The binder covers a patch of dUTP diphosphatase from Nitrospira sp. made of an exposed strand, the loops around it and part of a nearby helix. Every structure and outcome described here is a computed prediction, and nothing is measured in an experiment.

Target sequence: MNIKRFCEGAPIPVRKTEGAAGYDLPICARLQPYSGCLVELDGKFLTTDKENCILIPLGWGIEIPPGHYGKLEPRSSKNHWLISGVIDSDYRGEMFAKTTTALLNFHKPQFETFDRVMQLIIHEYKTYELTVVDELSQTARGTGGHGSTG

Starting minibinder, 73 residues: GLEPVFITLRRAKDEDGDKVARVTIDARNLDDPNGKLETYTVEIPIGDDYDINSKDDVNTVLEKAVDKVKAML

This is the structural model for those sequences.
């Protein structure tokens, strides 16, 4: 898989062990706590049109193979201030972690620049044509309530 | 009072070309009954010896920035 550096000094994504499903990604932000909130120092954080959505650079872009997608997941339960995301196989930009001001304020996370707080997991997928129907097929779990006596 | 929820500090230059820290503060004004999140931007003069890697230097600038925003309210 080809990768491109977007952040000077960002360490290369790594799998921690041979059995690891994900590539651990560095957070390319300098954050410092101040008075119960977080402060970004000289960073490249992007805000979206939704005022509370913050994009934090992960320093790398990746060329995901066709028929696959990348799942961005927080590493461990300590990183629940981060929101999971999907990287499509035709995306060529920098990868970003997502959060909100509410999540930052609630969790007050502590980390250093280049800490590996996110991971990228590569998934294969299949697509199917969709057919609109009036009813779905019956199953034992369906809507229940059919023939309560067995 | 003022409840900061997120702050950005960037090194910049003012209109005269002098070095400043440009500080953006997303905060609630707790004295405002509507309590909406508002964004405030202020510039704090910094010297040539300012070190963004120094926690003390950063905290000094942040304290000045918060105080300046409070004075605007």
């Amino acid at each position: 898989m080809n990768i491109k550096r977007f952040c000077e000094g960002a360490p290369i994504p790594v799998r921690k062990t041979e059995g690891a499903a994900g590539y651990d990604l560095p957070i390319c932000a300098r954050l410092q706590p101040y008075s119960g909130c977080l402060v970004e120092l000289d960073g490249k954080f992007l805000t979206t049109d939704k005022e509370n959505c913050i994009l934090i650079p992960l320093g790398w872009g990746i060329e995901i193979p066709p028929g696959h997608y990348g799942k961005l997941e927080p590493r461990s339960s300590k990183n629940h201030w981060l929101i999971s995301g999907v990287i499509d196989s035709d995306y060529r930009g920098e990868m970003f972690a997502k959060t909100t001001t509410a999540l930052l304020n609630f969790h007050k996370p502590q980390f250093e620049t280049f800490d590996r707080v996110m991971q990228l997991i590569i998934h294969e997928y299949k697509t199917y044509e969709l057919t609109v129907v009036d009813e779905l097929s019956q199953t034992a779990r369906g809507t229940g309530g059919h023939g309560s006596t067995g | 009072g003022l409840e900061p929820v997120f702050i950005t500090l960037r090194r910049a230059k003012d209109e005269d070309g002098d070095k400043v820290a440009r500080v953006t503060i997303d905060a609630r004004n707790l004295d405002d009954p509507n309590g909406k999140l508002e964004t405030y931007t202020v510039e704090i003069p910094i010297g040539d010896d300012y070190d963004i890697n120094s926690k003390d230097d950063v905290n000094t600038v942040l304290e000045k920035a918060v105080d300046k925003v409070k004075a605007m309210l």

At the start, Ile7 and Leu9 in the binder's first strand form backbone hydrogen bonds with target Leu38, Glu40 and Asp42. Binder Phe6 rests against target Leu38, Phe45, Ile54 and Leu104, while the binder's helix meets target Gln32, Tyr34, Val39 and Leu41. Each trial mutates the running best, initially this binder.

What happens with tyrosine in place of both Thr39 and Ile52?

Result: The pair is predicted to be strongly deleterious. Binder Thr39, in the third strand, has no stable target contact, whereas the loop residue Ile52 lies against target Leu41 and Asp42. A bulky ring may not fit there, but the variant cannot be placed reliably, and neither mutation is isolated.

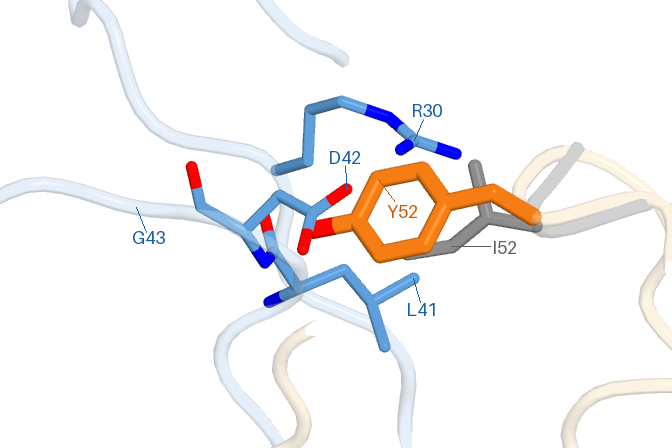
Tyrosine (orange) in place of Ile52 (gray), overlaid on the earlier pose, with target Arg30, Leu41, Asp42 and Gly43 in blue. Throughout, dashed lines are the polar contacts of just the one model drawn; some don't hold up in repeat predictions, and the text doesn't count them.

How does the helix respond to glutamate in place of Lys55 and arginine in place of Glu63?

Result: These charge reversals are predicted to be deleterious. Beforehand, binder Lys55 only grazes target Gln32, and the Glu63 backbone hydrogen-bonds to target Tyr34. The variant's position is uncertain, leaving the cause open.

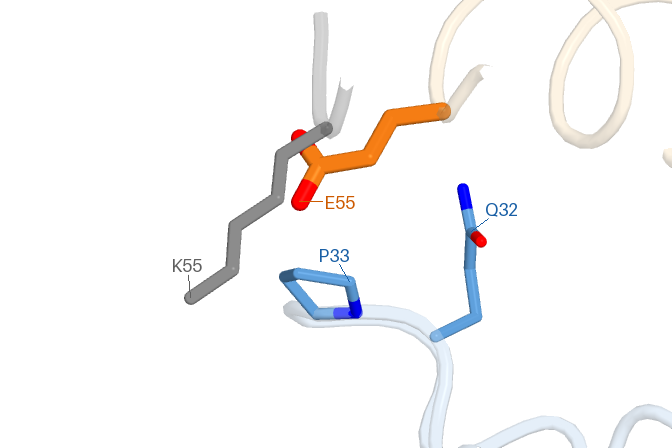
Glutamate in place of Lys55, with target Gln32 and Pro33.

What about lysine in place of Pro4?

Result: The prediction is deleterious. Proline, early in the first strand, scarcely reaches target Cys37, yet with lysine no dependable pose emerges. Its rigid ring may help shape the strand.

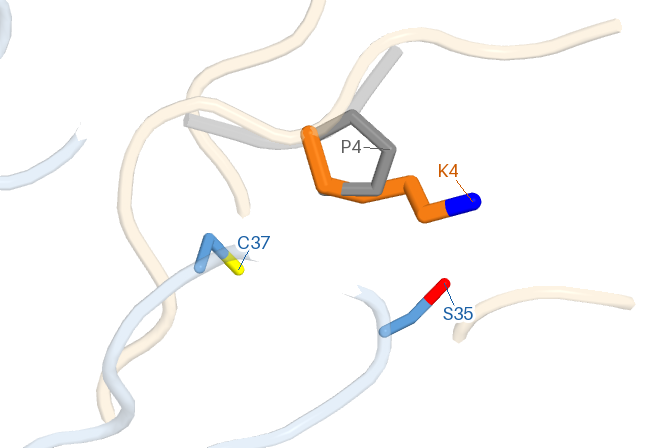
Lysine in place of Pro4, overlaid on the earlier pose, with target Ser35 and Cys37.

What follows from arginine in place of both Thr8 and Glu38?

Result: Together they are predicted to be strongly beneficial, and both enter the running best. In the first strand, Arg8 lies against target Glu40, which threonine only brushes, and binder Phe6 gains contact with target Glu40 and Thr101. Position 38, in the third strand, has no lasting target contact either way. The longer reach of Arg8 is a plausible explanation, though the credit cannot be divided.

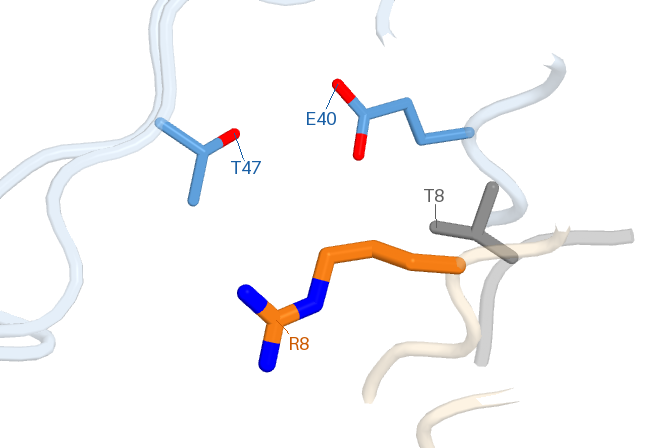
Arginine in place of Thr8, with target Glu40 and Thr47.

Does glycine in place of Ala27 change anything?

Result: It is predicted to be beneficial and is carried forward. Neither residue at this second-strand position steadily touches the target. Binder Asp26 gains contact with target Thr101 while binder Pro4 leaves target Ser35, so the strands may settle differently, but the contacts offer no direct explanation.

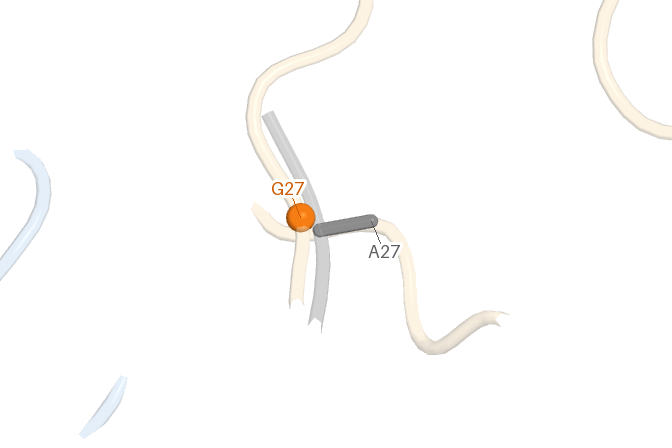
Glycine in place of Ala27, with no target residue near enough to show.

How does leucine in place of Val5 fare?

Result: This mutation is predicted to be strongly deleterious. Valine, in the first strand, nestles against Leu104 and Asn105 of the target helix, while the leucine variant has no trustworthy placement. Valine's compact, beta-branched shape probably suits both the strand and the available space.

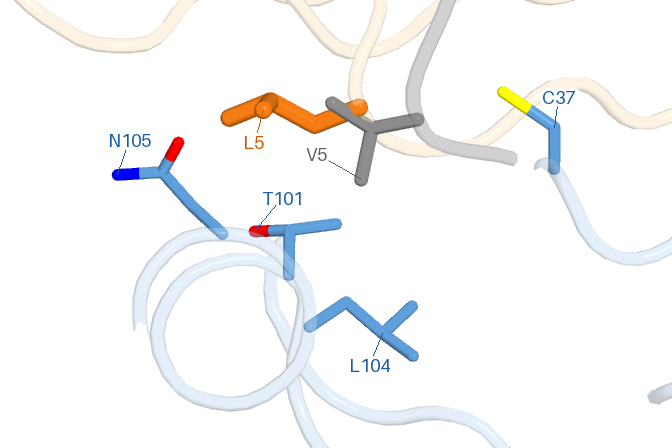
Leucine in place of Val5, with target Cys37, Thr101, Leu104 and Asn105.

And glutamate in place of Asp26?

Result: A strongly deleterious effect is predicted. Aspartate, in the second strand, touches target Thr101, and with glutamate the pose becomes uncertain. Since the charge is unchanged, the extra length is the likelier problem.

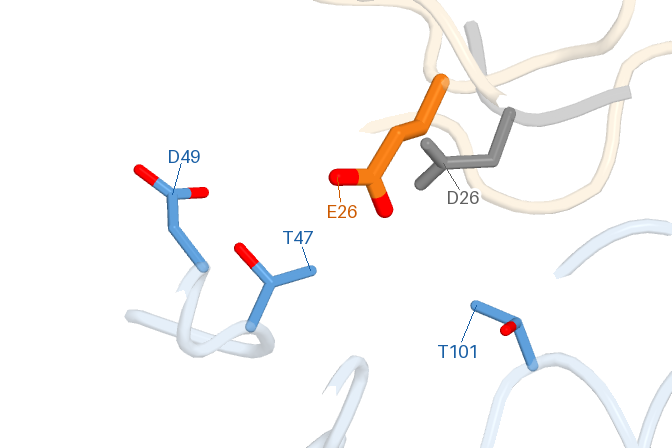
Glutamate in place of Asp26, with target Thr47, Asp49 and Thr101.

What comes of serine in place of Val5 with histidine in place of Arg8?

Result: The combination is predicted to be strongly deleterious. Serine only skims target Asn105 and Lys108, giving up valine's packing against the helix. Histidine meets target Phe45 but loses arginine's contact with target Glu40 and the salt bridge it makes by now with target Asp49. The binder also shifts, and either mutation could be responsible.

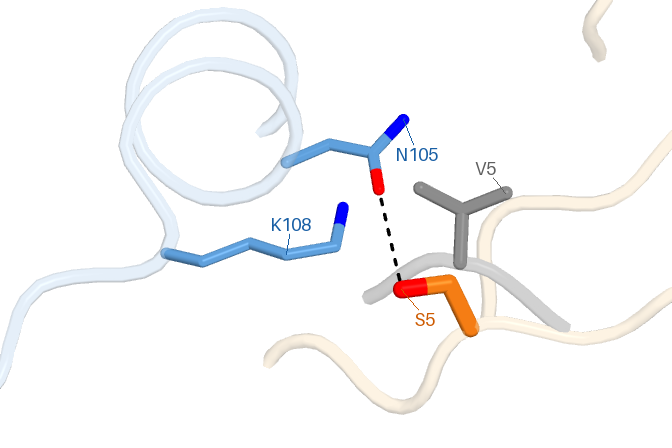
Serine in place of Val5, with the earlier binder overlaid on the new pose beside target Asn105 and Lys108.

What if we have glutamate in place of Leu9 and leucine in place of Asp26?

Result: The predicted effect is strongly deleterious. In the running best, the Leu9 backbone pairs with target Glu40 and Asp42, and binder Asp26 touches target Thr101. The variant finds no reliable pose. A new negative charge might be repelled by those acidic target residues, or leucine might crowd the threonine.

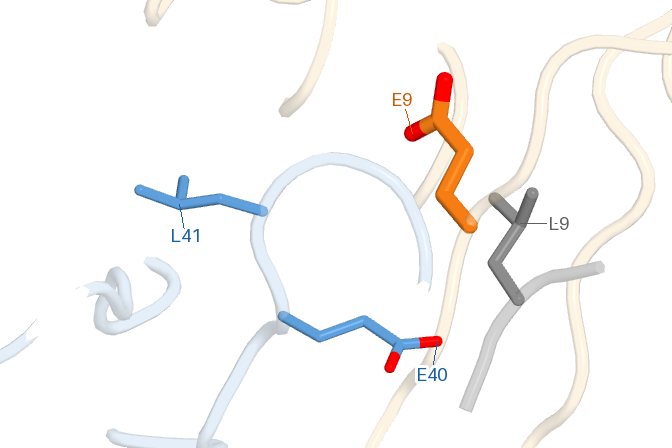
Glutamate in place of Leu9, with target Glu40 and Leu41.

How about histidine in place of Pro4 and glutamate in place of Val58?

Result: These mutations are predicted to be strongly deleterious. Proline contacts target Cys37, and valine, in the binder's helix, contacts target Leu41, but the new arrangement cannot be modelled with confidence. Pressing a charge against leucine is probably costly, although losing proline may contribute too.

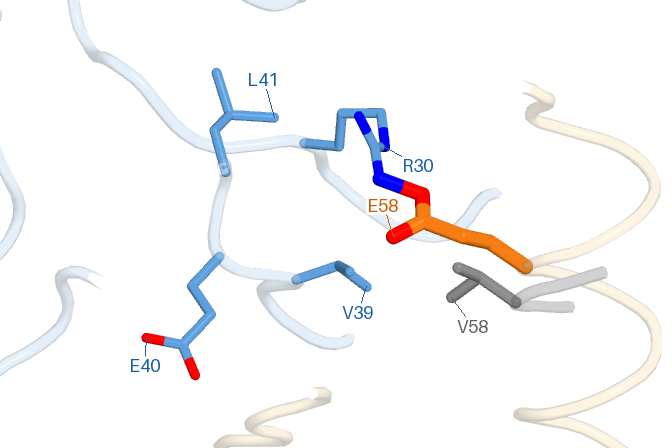
Glutamate in place of Val58, with target Arg30, Val39, Glu40 and Leu41.

What does glutamate in place of Phe6 do?

Result: It is predicted to be strongly deleterious. The ring reaches from the first strand to target Leu38, Glu40, Phe45, Thr47, Ile54 and Thr101, and without it no convincing pose remains. A carboxylate seems poorly suited to a largely nonpolar pocket with an acidic rim.

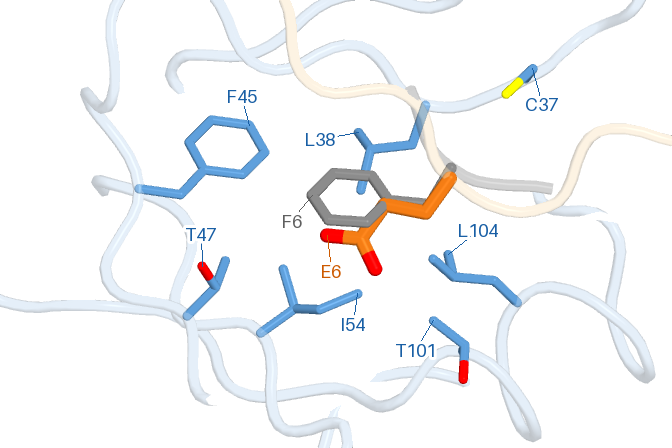
Glutamate in place of Phe6, overlaid on the earlier pose, with target residues including Leu38, Phe45, Ile54 and Leu104.

Where does valine in place of Asn59 lead?

Result: The outcome is predicted to be strongly deleterious. From the binder's helix, asparagine hydrogen-bonds to target Arg30 and touches target Pro33. Valine leans on target Tyr34 instead, and binder Arg8 loses its salt bridge to target Asp49. Nonpolar contact apparently fails to replace the hydrogen bond.

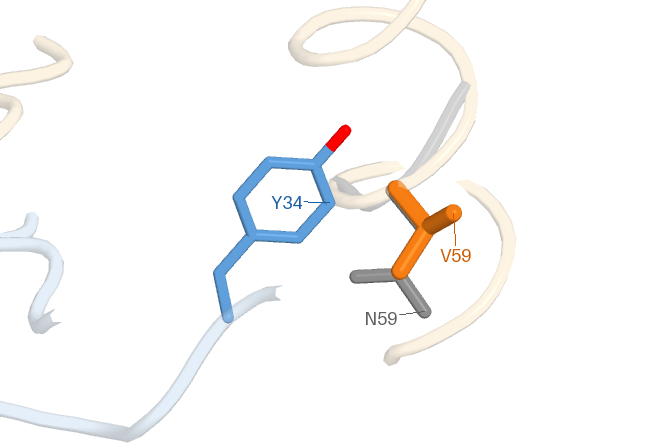
Valine in place of Asn59, with the earlier binder overlaid on the new pose beside target Tyr34.

What about threonine in place of Asp26?

Result: This mutation is predicted to be beneficial and joins the running best. Threonine keeps the contact with target Thr101 and adds a hydrogen bond to target Glu51. Binder Val5, Phe6 and Arg8 all gain packing, although salt bridges from binder Arg8 to target Asp49 and binder Arg10 to target Glu40 disappear. A small, uncharged hydroxyl side chain plausibly suits this acidic neighbourhood better than aspartate or glutamate.

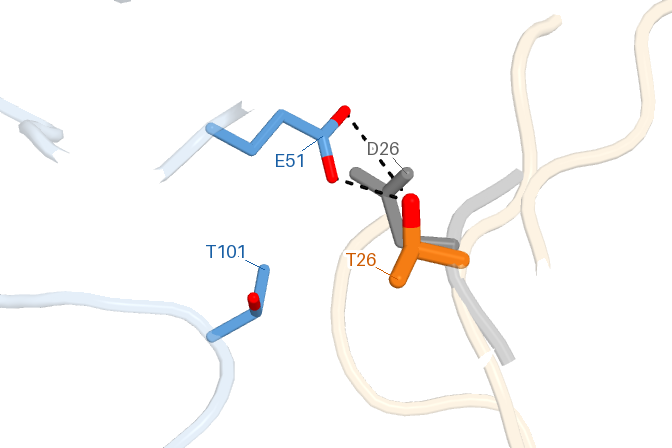
Threonine in place of Asp26, with target Glu51 and Thr101.

How do leucine in place of Phe6 and glutamate in place of Lys55 fare together?

Result: They are predicted to be deleterious. Of the ring's broad contacts, leucine retains only target Leu38 and Ile54, and binder Arg8 and Thr26 lose their polar links to target Glu51. Binder position 55 hardly reaches target Arg30 with either residue, so an underfilled pocket is the suspected cause.

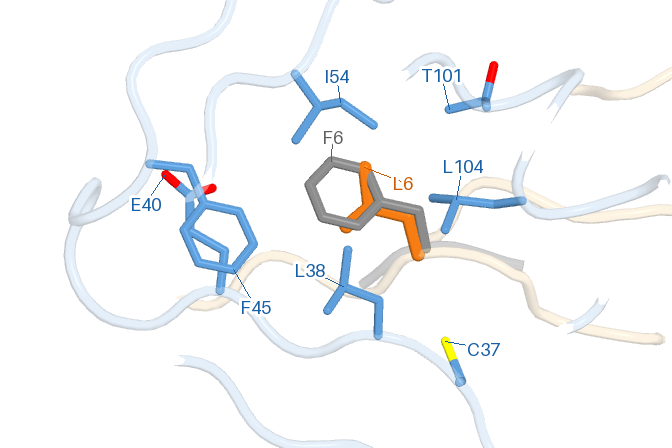
Leucine in place of Phe6, with target residues including Leu38, Phe45 and Ile54.

With binder Thr26 present, what does leucine in place of Val5 do?

Result: Again the prediction is strongly deleterious. Leucine keeps target Asn105 and gains a backbone hydrogen bond with target Leu38, but loses target Thr101 and Leu104. Binder Arg8 and Thr26 also lose their bonds to target Glu51, suggesting that the larger side chain displaces its neighbours.

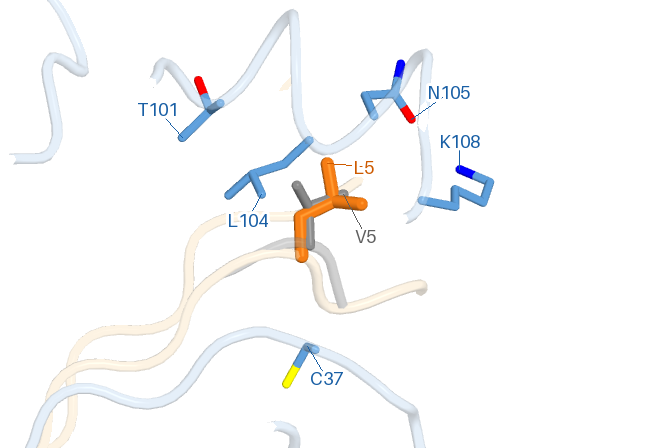
Leucine in place of Val5, with target residues including Thr101, Leu104 and Asn105.

What happens with methionine in place of Arg8?

Result: The exchange is predicted to be strongly deleterious. Arginine at this stage forms salt bridges with target Glu40 and Glu51, whereas methionine preserves only the packing against target Thr47. Both side chains are long and flexible, which points to the charged tip as the important feature.

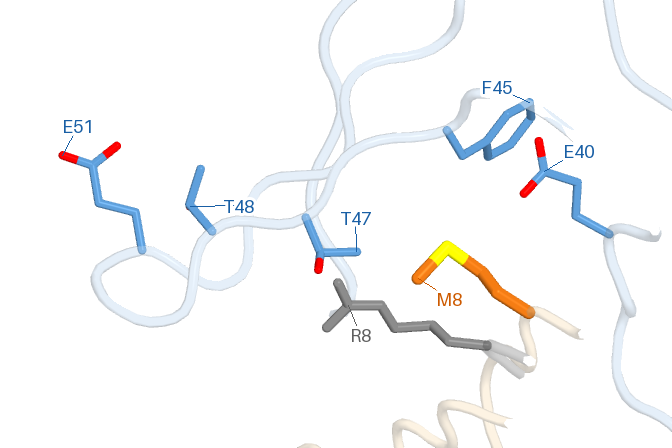
Methionine in place of Arg8, with target residues including Glu40, Thr47 and Glu51.

What does glutamate in place of Lys55 do alone?

Result: It is predicted to be neutral, and the running best keeps lysine. Either residue merely grazes target Arg30. This implicates leucine at binder position 6 in the earlier pairing and, less surely because the background differs, arginine at position 63.

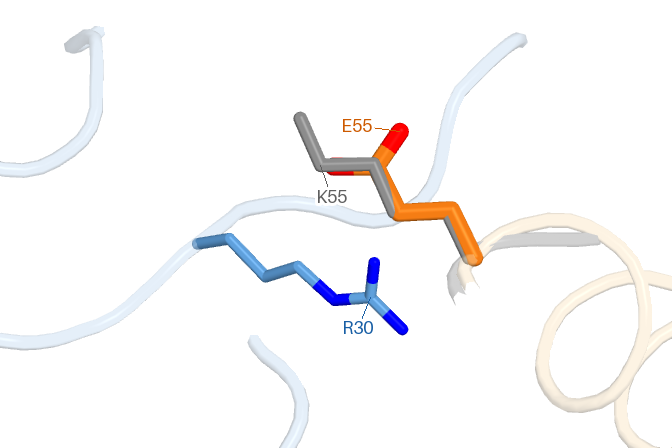
Glutamate in place of Lys55, with target Arg30.

The best design overall carries arginine in place of Thr8 and Glu38, threonine in place of Asp26 and glycine in place of Ala27. Together these are predicted to be strongly beneficial relative to the start, with a confidently modelled interface.

Final sequence: GLEPVFIRLRRAKDEDGDKVARVTITGRNLDDPNGKLRTYTVEIPIGDDYDINSKDDVNTVLEKAVDKVKAML

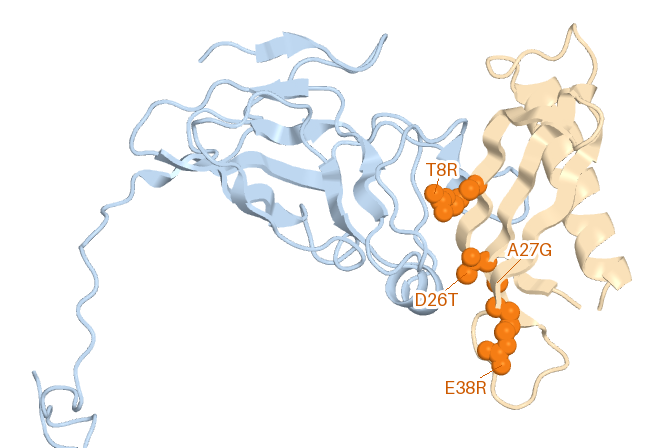
The final complex, with the target pale blue, the binder pale orange and side chains that differ from the start as orange spheres.

So what does this target want? The predictions favor a binder strand whose backbone pairs, through Ile7 and Leu9, with target Leu38, Glu40 and Asp42. Along it they favor compact valine at position 5 against the target helix, an aromatic ring at 6 to fill the pocket, and arginine at 8 to reach target Glu40 and Glu51. Support comes from a small hydroxyl side chain at binder position 26, a hydrogen-bonding amide at 59 and probably a nonpolar residue at 58. Proline at 4 and glycine at 27 are preferred for less clear reasons, while 55 tolerates either charge. The predictions disfavor extra bulk at 5, a smaller or charged residue at 6, loss of positive charge at 8 and an acidic side chain at 26.